Interviewer: The target is an RNA-binding protein from Thermoprotei, with this sequence: MDKKIHDQGTSTRELIKRKRAQSRCDVNIGKKGVTEQVLNEIKRRLELEKVVKVRILKSALQVTGMDRRSLAEYVARQLNARLVEVRGRTFILAKYEGERDENIKYENKSKVVRFSEEGG

The starting minibinder is: QMSDEELLEEIREESRAMSKPISGFLRRGGSDREDALEFLILAIKNFIKKVRALIDRLEKNQQ

In silico complex, binder last:
């Protein structure tokens, strides 16, 4: 029985579950920081697989001066991708699917808890 | 198709997203400076490109 290698009926939730369980990361962000090459590779994988697991090397944090969450959020923003989770020095991105998913993106921004930032 | 309010919020978010690369660069020193500058330049170029595209979409919504 032949099965599709990439089941188009598989939900994004199921794909995320598979990536969360995967021990190996798909892409590493290394000492050159967030380069065009690394962004293009992540984008290519998002187009093909819909969900990508990314590892942040310590050198990437050092070069960019950003913490792991800020760097993950920055990458998600550059690729217009959903940041599913940040765990240790890994994060999972998922492709937004159509306008409905982008509306969820905007609604969820109001759920981010912010405490006082330094005034003006 | 994004509404005007959604486009404005996206521009606001692009602006906020630039604060981290800028702060990160200002904290850097020493041997990583050339790579750090290359990252900051890329961040600025992407910011300009994305904000420009969003403004163009706002202008089209005015028709």

How does it sit on the target?

Designer: All structures and binding effects here come from computational prediction, not laboratory measurement. The binder uses two helices. On the first, E10, E14 and A17 meet target R77, while P21 rests against target M66 and Y74. On the second, F39 nestles among target V34, T64, M66 and Y74, L42 lies against target T35 and E36, and D35 pairs with target K32.

Interviewer: Binder K50, on the second helix, hydrogen-bonds to the backbone of target R77. Is the K50V variant predicted to bind more strongly than the start?

Designer: No, far more weakly, so K50 stays. The variant has no reliable placement, so its contacts are unknown. Valine's side chain cannot donate that hydrogen bond and suits helices less well, and either could contribute.

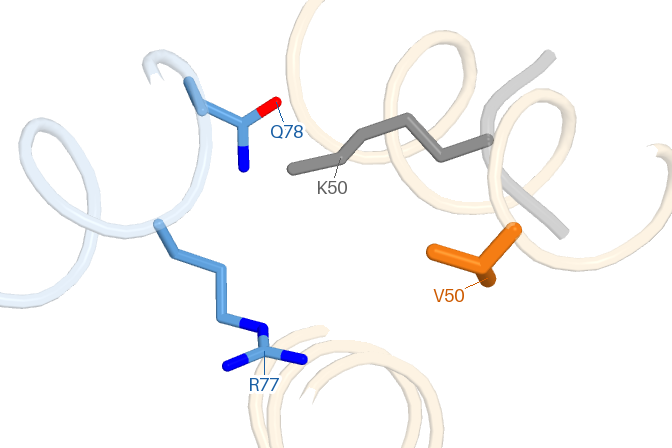
K50V is laid onto the earlier pose by target R77 and Q78, with the old side chain gray, the new one orange and target residues blue. Throughout, dashed lines are the polar contacts of just the one model drawn; only those that persist from model to model count as bonds in the text.

Interviewer: On the first helix, binder E10 forms salt bridges with target R77 and K109. Is E10W expected to be neutral for binding?

Designer: No, it is predicted to be detrimental, and E10 remains. Where this variant sits is also uncertain. Tryptophan is bulky and uncharged, so losing the attraction to those positive side chains is a plausible cause.

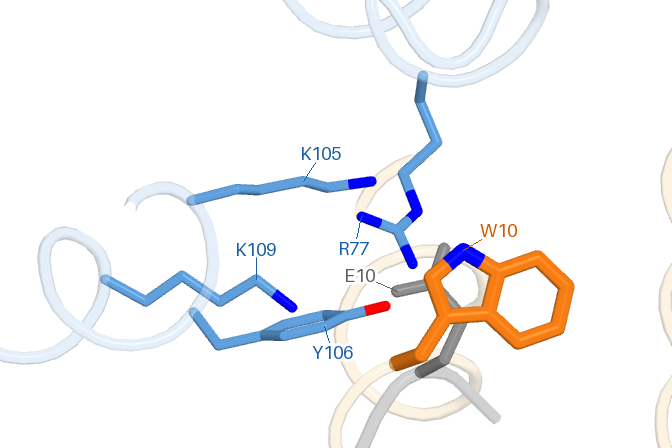
E10W is laid onto the earlier pose, with target R77, K105, Y106 and K109.

Interviewer: A turn along, binder E14 lies against target R77 and forms a salt bridge with it. Do the predictions favour E14D?

Designer: Yes, and it becomes the best design so far. Aspartate keeps the salt bridge and adds a hydrogen bond to target Q78. The binder shifts, losing K20's packing against target S70, P21's against target Y74, and R27's hydrogen bond to the target G65 backbone. The shorter acid may fit R77 and Q78 well enough to outweigh those losses.

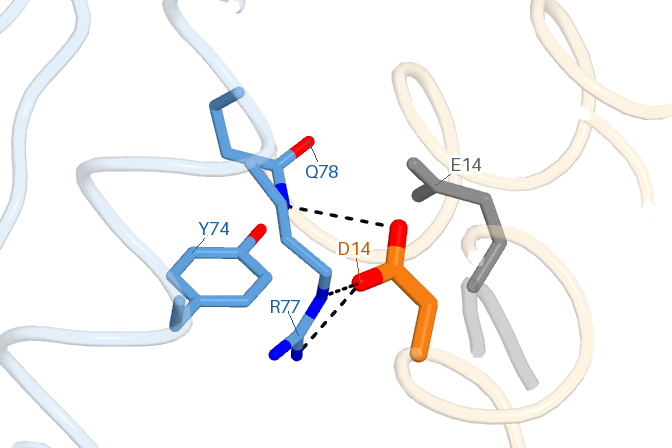
E14D is shown with target Y74, R77 and Q78, the old binder laid onto the new pose.

Interviewer: Binder P21, in the first helix, now rests on target M66. Is the P21Q variant modelled as a stronger binder than the best design so far?

Designer: No, as a far weaker one, and it is dropped. Glutamine still lies against M66, so the contacts don't explain the loss. Its polar amide may be poorly suited to a spot beside methionine.

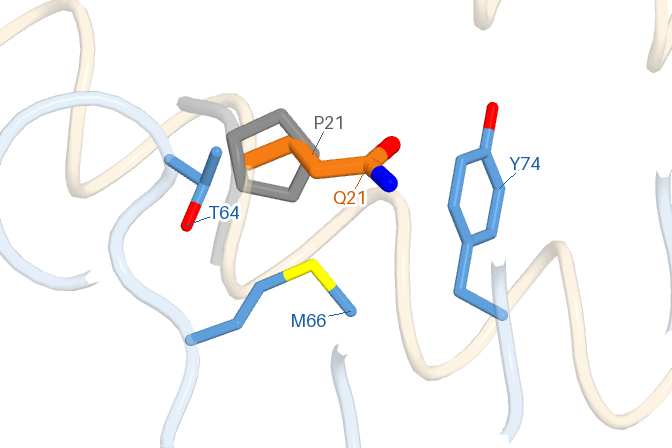
P21Q is shown with target T64, M66 and Y74, the old binder laid onto the new pose.

Interviewer: Is P21V, replacing that same proline against target M66, a neutral mutation?

Designer: No, it is predicted to benefit binding, and it joins E14D. Valine only grazes target T64 and M66, so extra packing is no explanation. Perhaps it keeps the position small and nonpolar while restoring the helical backbone hydrogen bond that proline cannot donate.

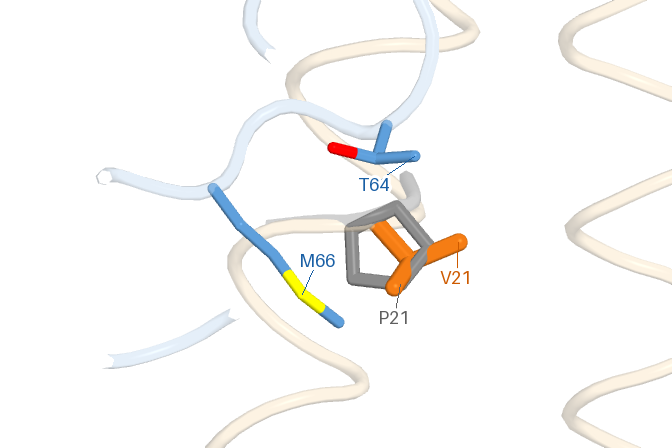
P21V is shown with target T64 and M66, the old binder laid onto the new pose.

Interviewer: Binder N46, on the second helix, just brushes target Y74 and Q78. Could you say whether N46L is favourable?

Designer: Yes, predicted binding improves, and the mutation is carried forward. Leucine settles against Q78. It probably offers a better nonpolar surface for that side chain's carbon stem, and it also favours a helix more than asparagine does.

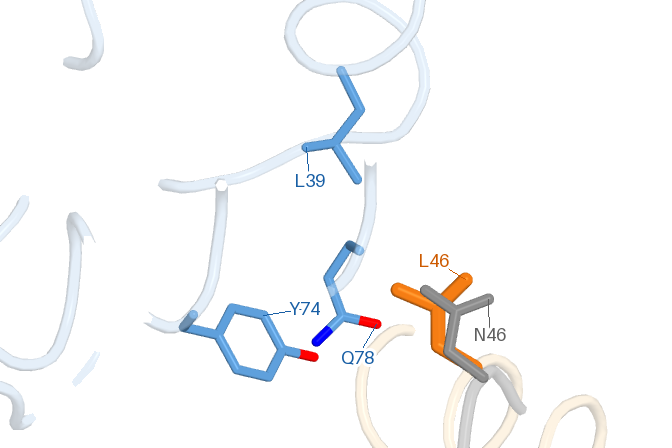
N46L is shown with target L39, Y74 and Q78.

Interviewer: In the binder's connecting loop, R28 leans on target Q62 and hydrogen-bonds to its backbone. Does the R28L variant bind more strongly in the predictions?

Designer: No, about equally, so R28 stays. Leucine only skims target Q62 and V63, and binder D35 loses its packing against V63. This suggests those contacts are dispensable.

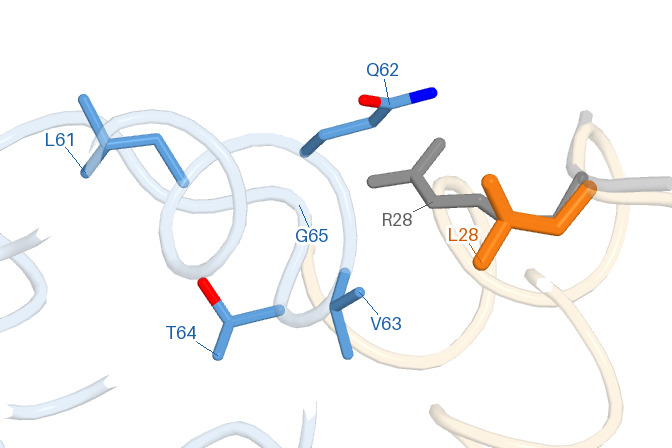
R28L is shown with target L61, Q62, V63, T64 and G65.

Interviewer: Binder K20, on the first helix, currently hydrogen-bonds to target S70. Is K20L neutral for computed binding?

Designer: Yes, neutral, and it isn't kept. Leucine rests against target M66 instead, apparently trading a polar contact for a nonpolar one of similar worth.

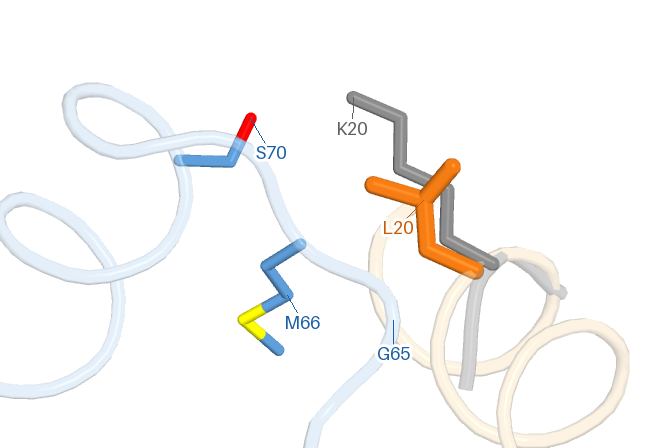
K20L is shown with target G65, M66 and S70.

Interviewer: On the same helix, binder A17 makes only glancing contact with target M66, Y74 and R77. Is A17I favourable?

Designer: It is predicted to be neither favourable nor harmful, so alanine stays. Isoleucine fits against M66 and Y74, while binder K20 swaps its hydrogen bond to target S70 for a salt bridge with target D67. There seems to be room for bulk here, but little reward.

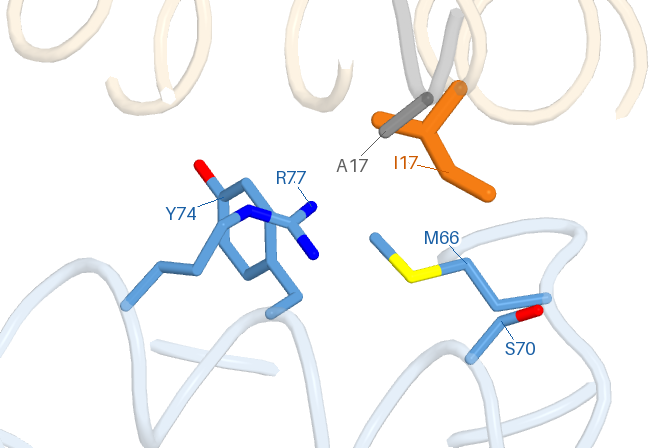
A17I is shown with target M66, S70, Y74 and R77.

Interviewer: Binder A43, on the second helix, lightly touches target Y74. Is the A43S variant expected to bind more strongly than the best design so far?

Designer: No, it comes out equivalent and is set aside. Serine touches Y74 just as lightly, so its hydroxyl probably finds little to do.

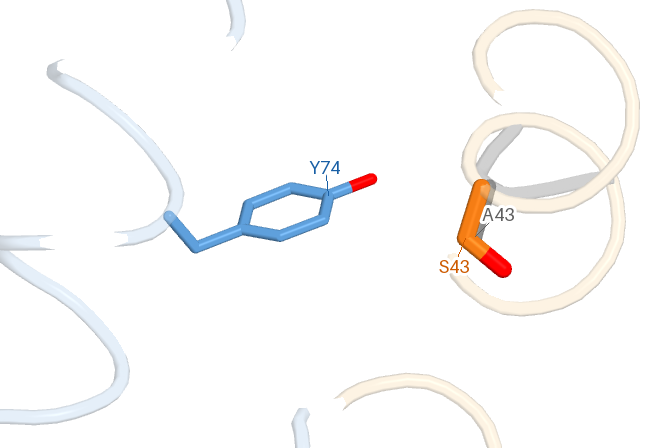
A43S is shown with target Y74.

Interviewer: Binder L46 sits against target Q78. Is L46E a neutral mutation?

Designer: No, it is highly detrimental to predicted binding, and leucine is retained. Glutamate hardly reaches Q78. With leucine also outperforming asparagine, the position seems to prefer a nonpolar side chain, and partly shielding a charge from water may add a cost.

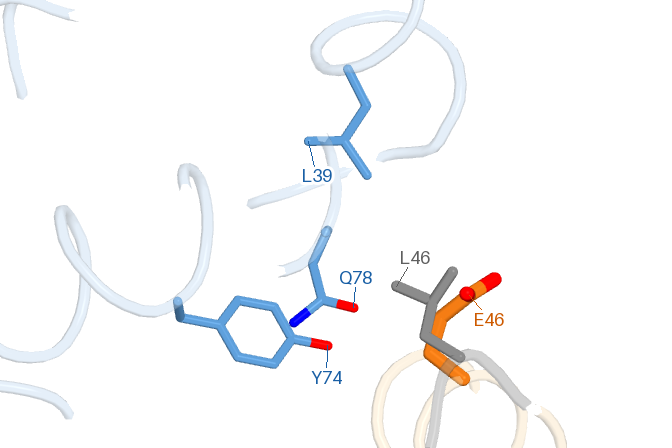
L46E is shown with target L39, Y74 and Q78.

Interviewer: Binder K60, late in the second helix, has no lasting contact with the target. Do the predictions favour K60R?

Designer: They are neutral on it, so lysine remains. Arginine finds no steady partner either, and keeping the same charge away from the interface presumably changes little.

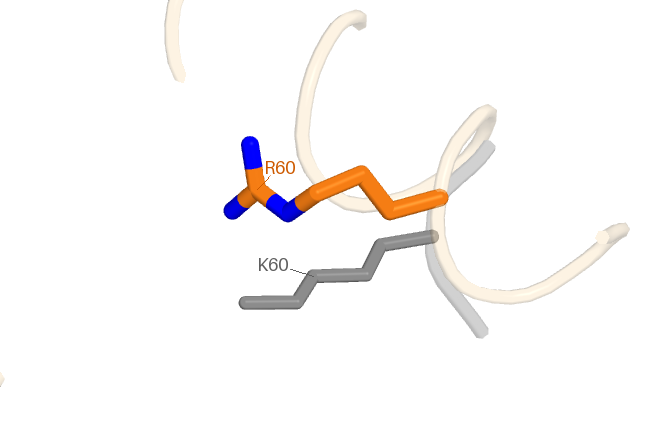
K60R is shown with no target residue close enough to draw.

Interviewer: Q1, in the loop that begins the binder, grazes target D101. Is the Q1H variant a stronger predicted binder?

Designer: No, an equivalent one, and Q1 stays. The binder shifts and histidine lies against target E99. Chain ends are often mobile, which may limit the value of that contact.

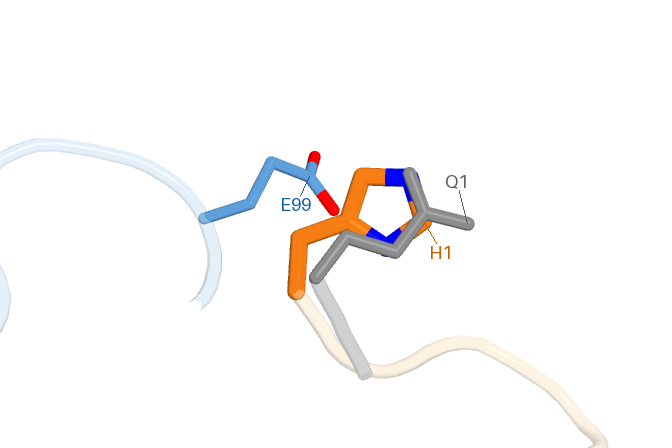
Q1H is shown with target E99.

Interviewer: Binder A36, on the second helix, brushes target V63. Is A36Q neutral as far as modelled binding goes?

Designer: Yes, and it isn't adopted. Glutamine packs against V63, and the binder moves, bringing its V21 against target M66 but breaking K20's hydrogen bond to target S70. The gains and the loss may cancel.

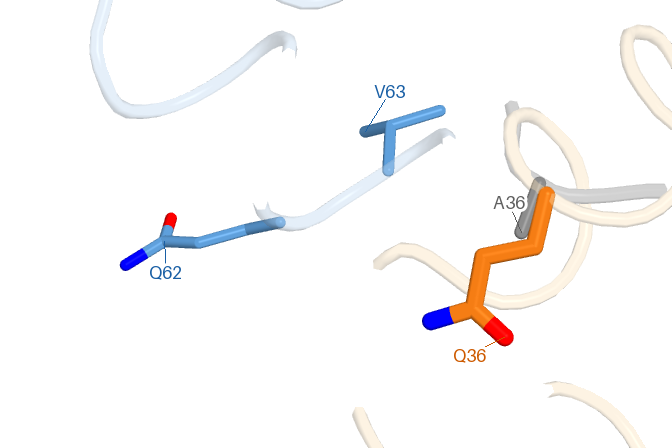
A36Q is shown with target Q62 and V63.

Interviewer: A turn along, binder F39 sits among target V34, T64, M66 and Y74. Could you say whether F39I is favourable?

Designer: It is strongly unfavourable for predicted binding, so F39 stays. In a shifted pose, isoleucine meets target K32, G33, V63 and T64, giving up V34, M66 and Y74. Binder K20 gains packing against M66, while binder D35 loses it against V63. A smaller, branched side chain probably cannot span the patch as the flat ring does.

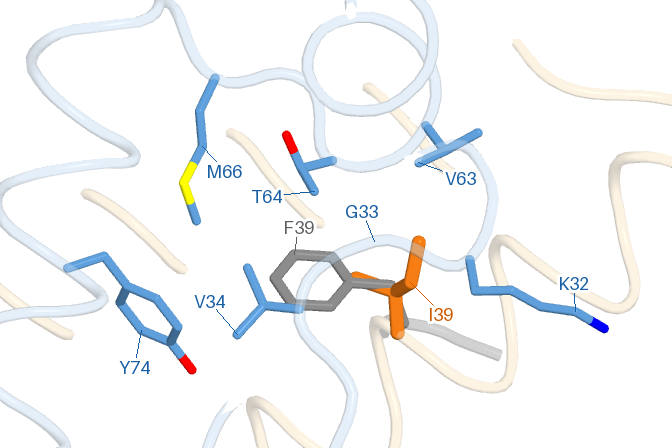
F39I is shown with target K32, G33, V34, V63, T64, M66 and Y74.

Interviewer: F39H puts a different ring at that same patch. Is this variant expected to bind more strongly than the best design so far?

Designer: No, far more weakly, and it is dropped. Histidine lies against target G33, V34 and T64 and hydrogen-bonds to the V34 backbone. The pose shifts, and binder D35 again loses its packing against target V63. Both replacements let go of target M66 and Y74, suggesting that reaching them takes a large nonpolar ring.

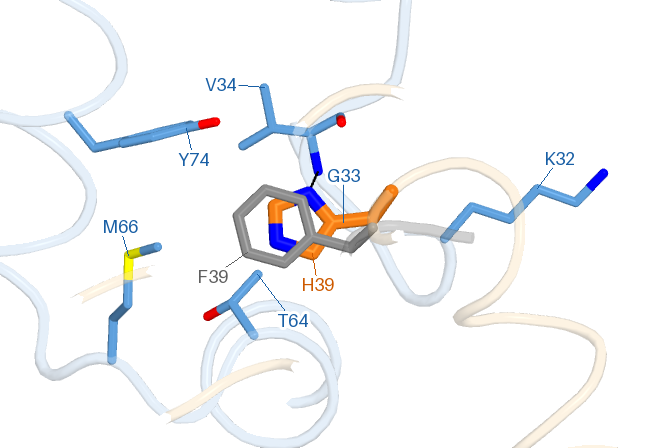
F39H is shown with target K32, G33, V34, T64, M66 and Y74.

Interviewer: Which design is best overall?

Designer: The one carrying E14D, P21V and N46L. It is predicted to bind far better than the start, with a confidently modelled interface. Its sequence is: QMSDEELLEEIREDSRAMSKVISGFLRRGGSDREDALEFLILAIKLFIKKVRALIDRLEKNQQ

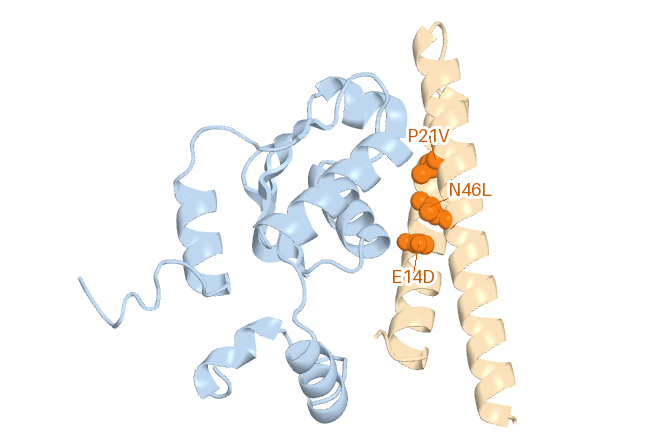
The whole final complex has the target in pale blue, the binder in pale orange and the side chains that differ from the start as orange spheres.

Interviewer: What does this target want from a binder?

Designer: The predictions favour a nonpolar anchor alongside a charged cluster. Binder F39 covers target V34, T64, M66 and Y74, with binder L42 against target T35 and E36 and binder L46 against target Q78. Binder acids E10, E13 and D14 gather around target R77, with the shorter aspartate preferred at 14, and both D14 and binder K50 hydrogen-bond to Q78. At binder position 21, small nonpolar valine does best of those tried.

They disfavour isoleucine or histidine at binder position 39, glutamate at 46, glutamine at 21, valine at 50 and tryptophan at 10. Extra packing from positions 1, 17, 20 or 36 brings no clear predicted gain, so a new contact alone is not enough reason to keep a mutation.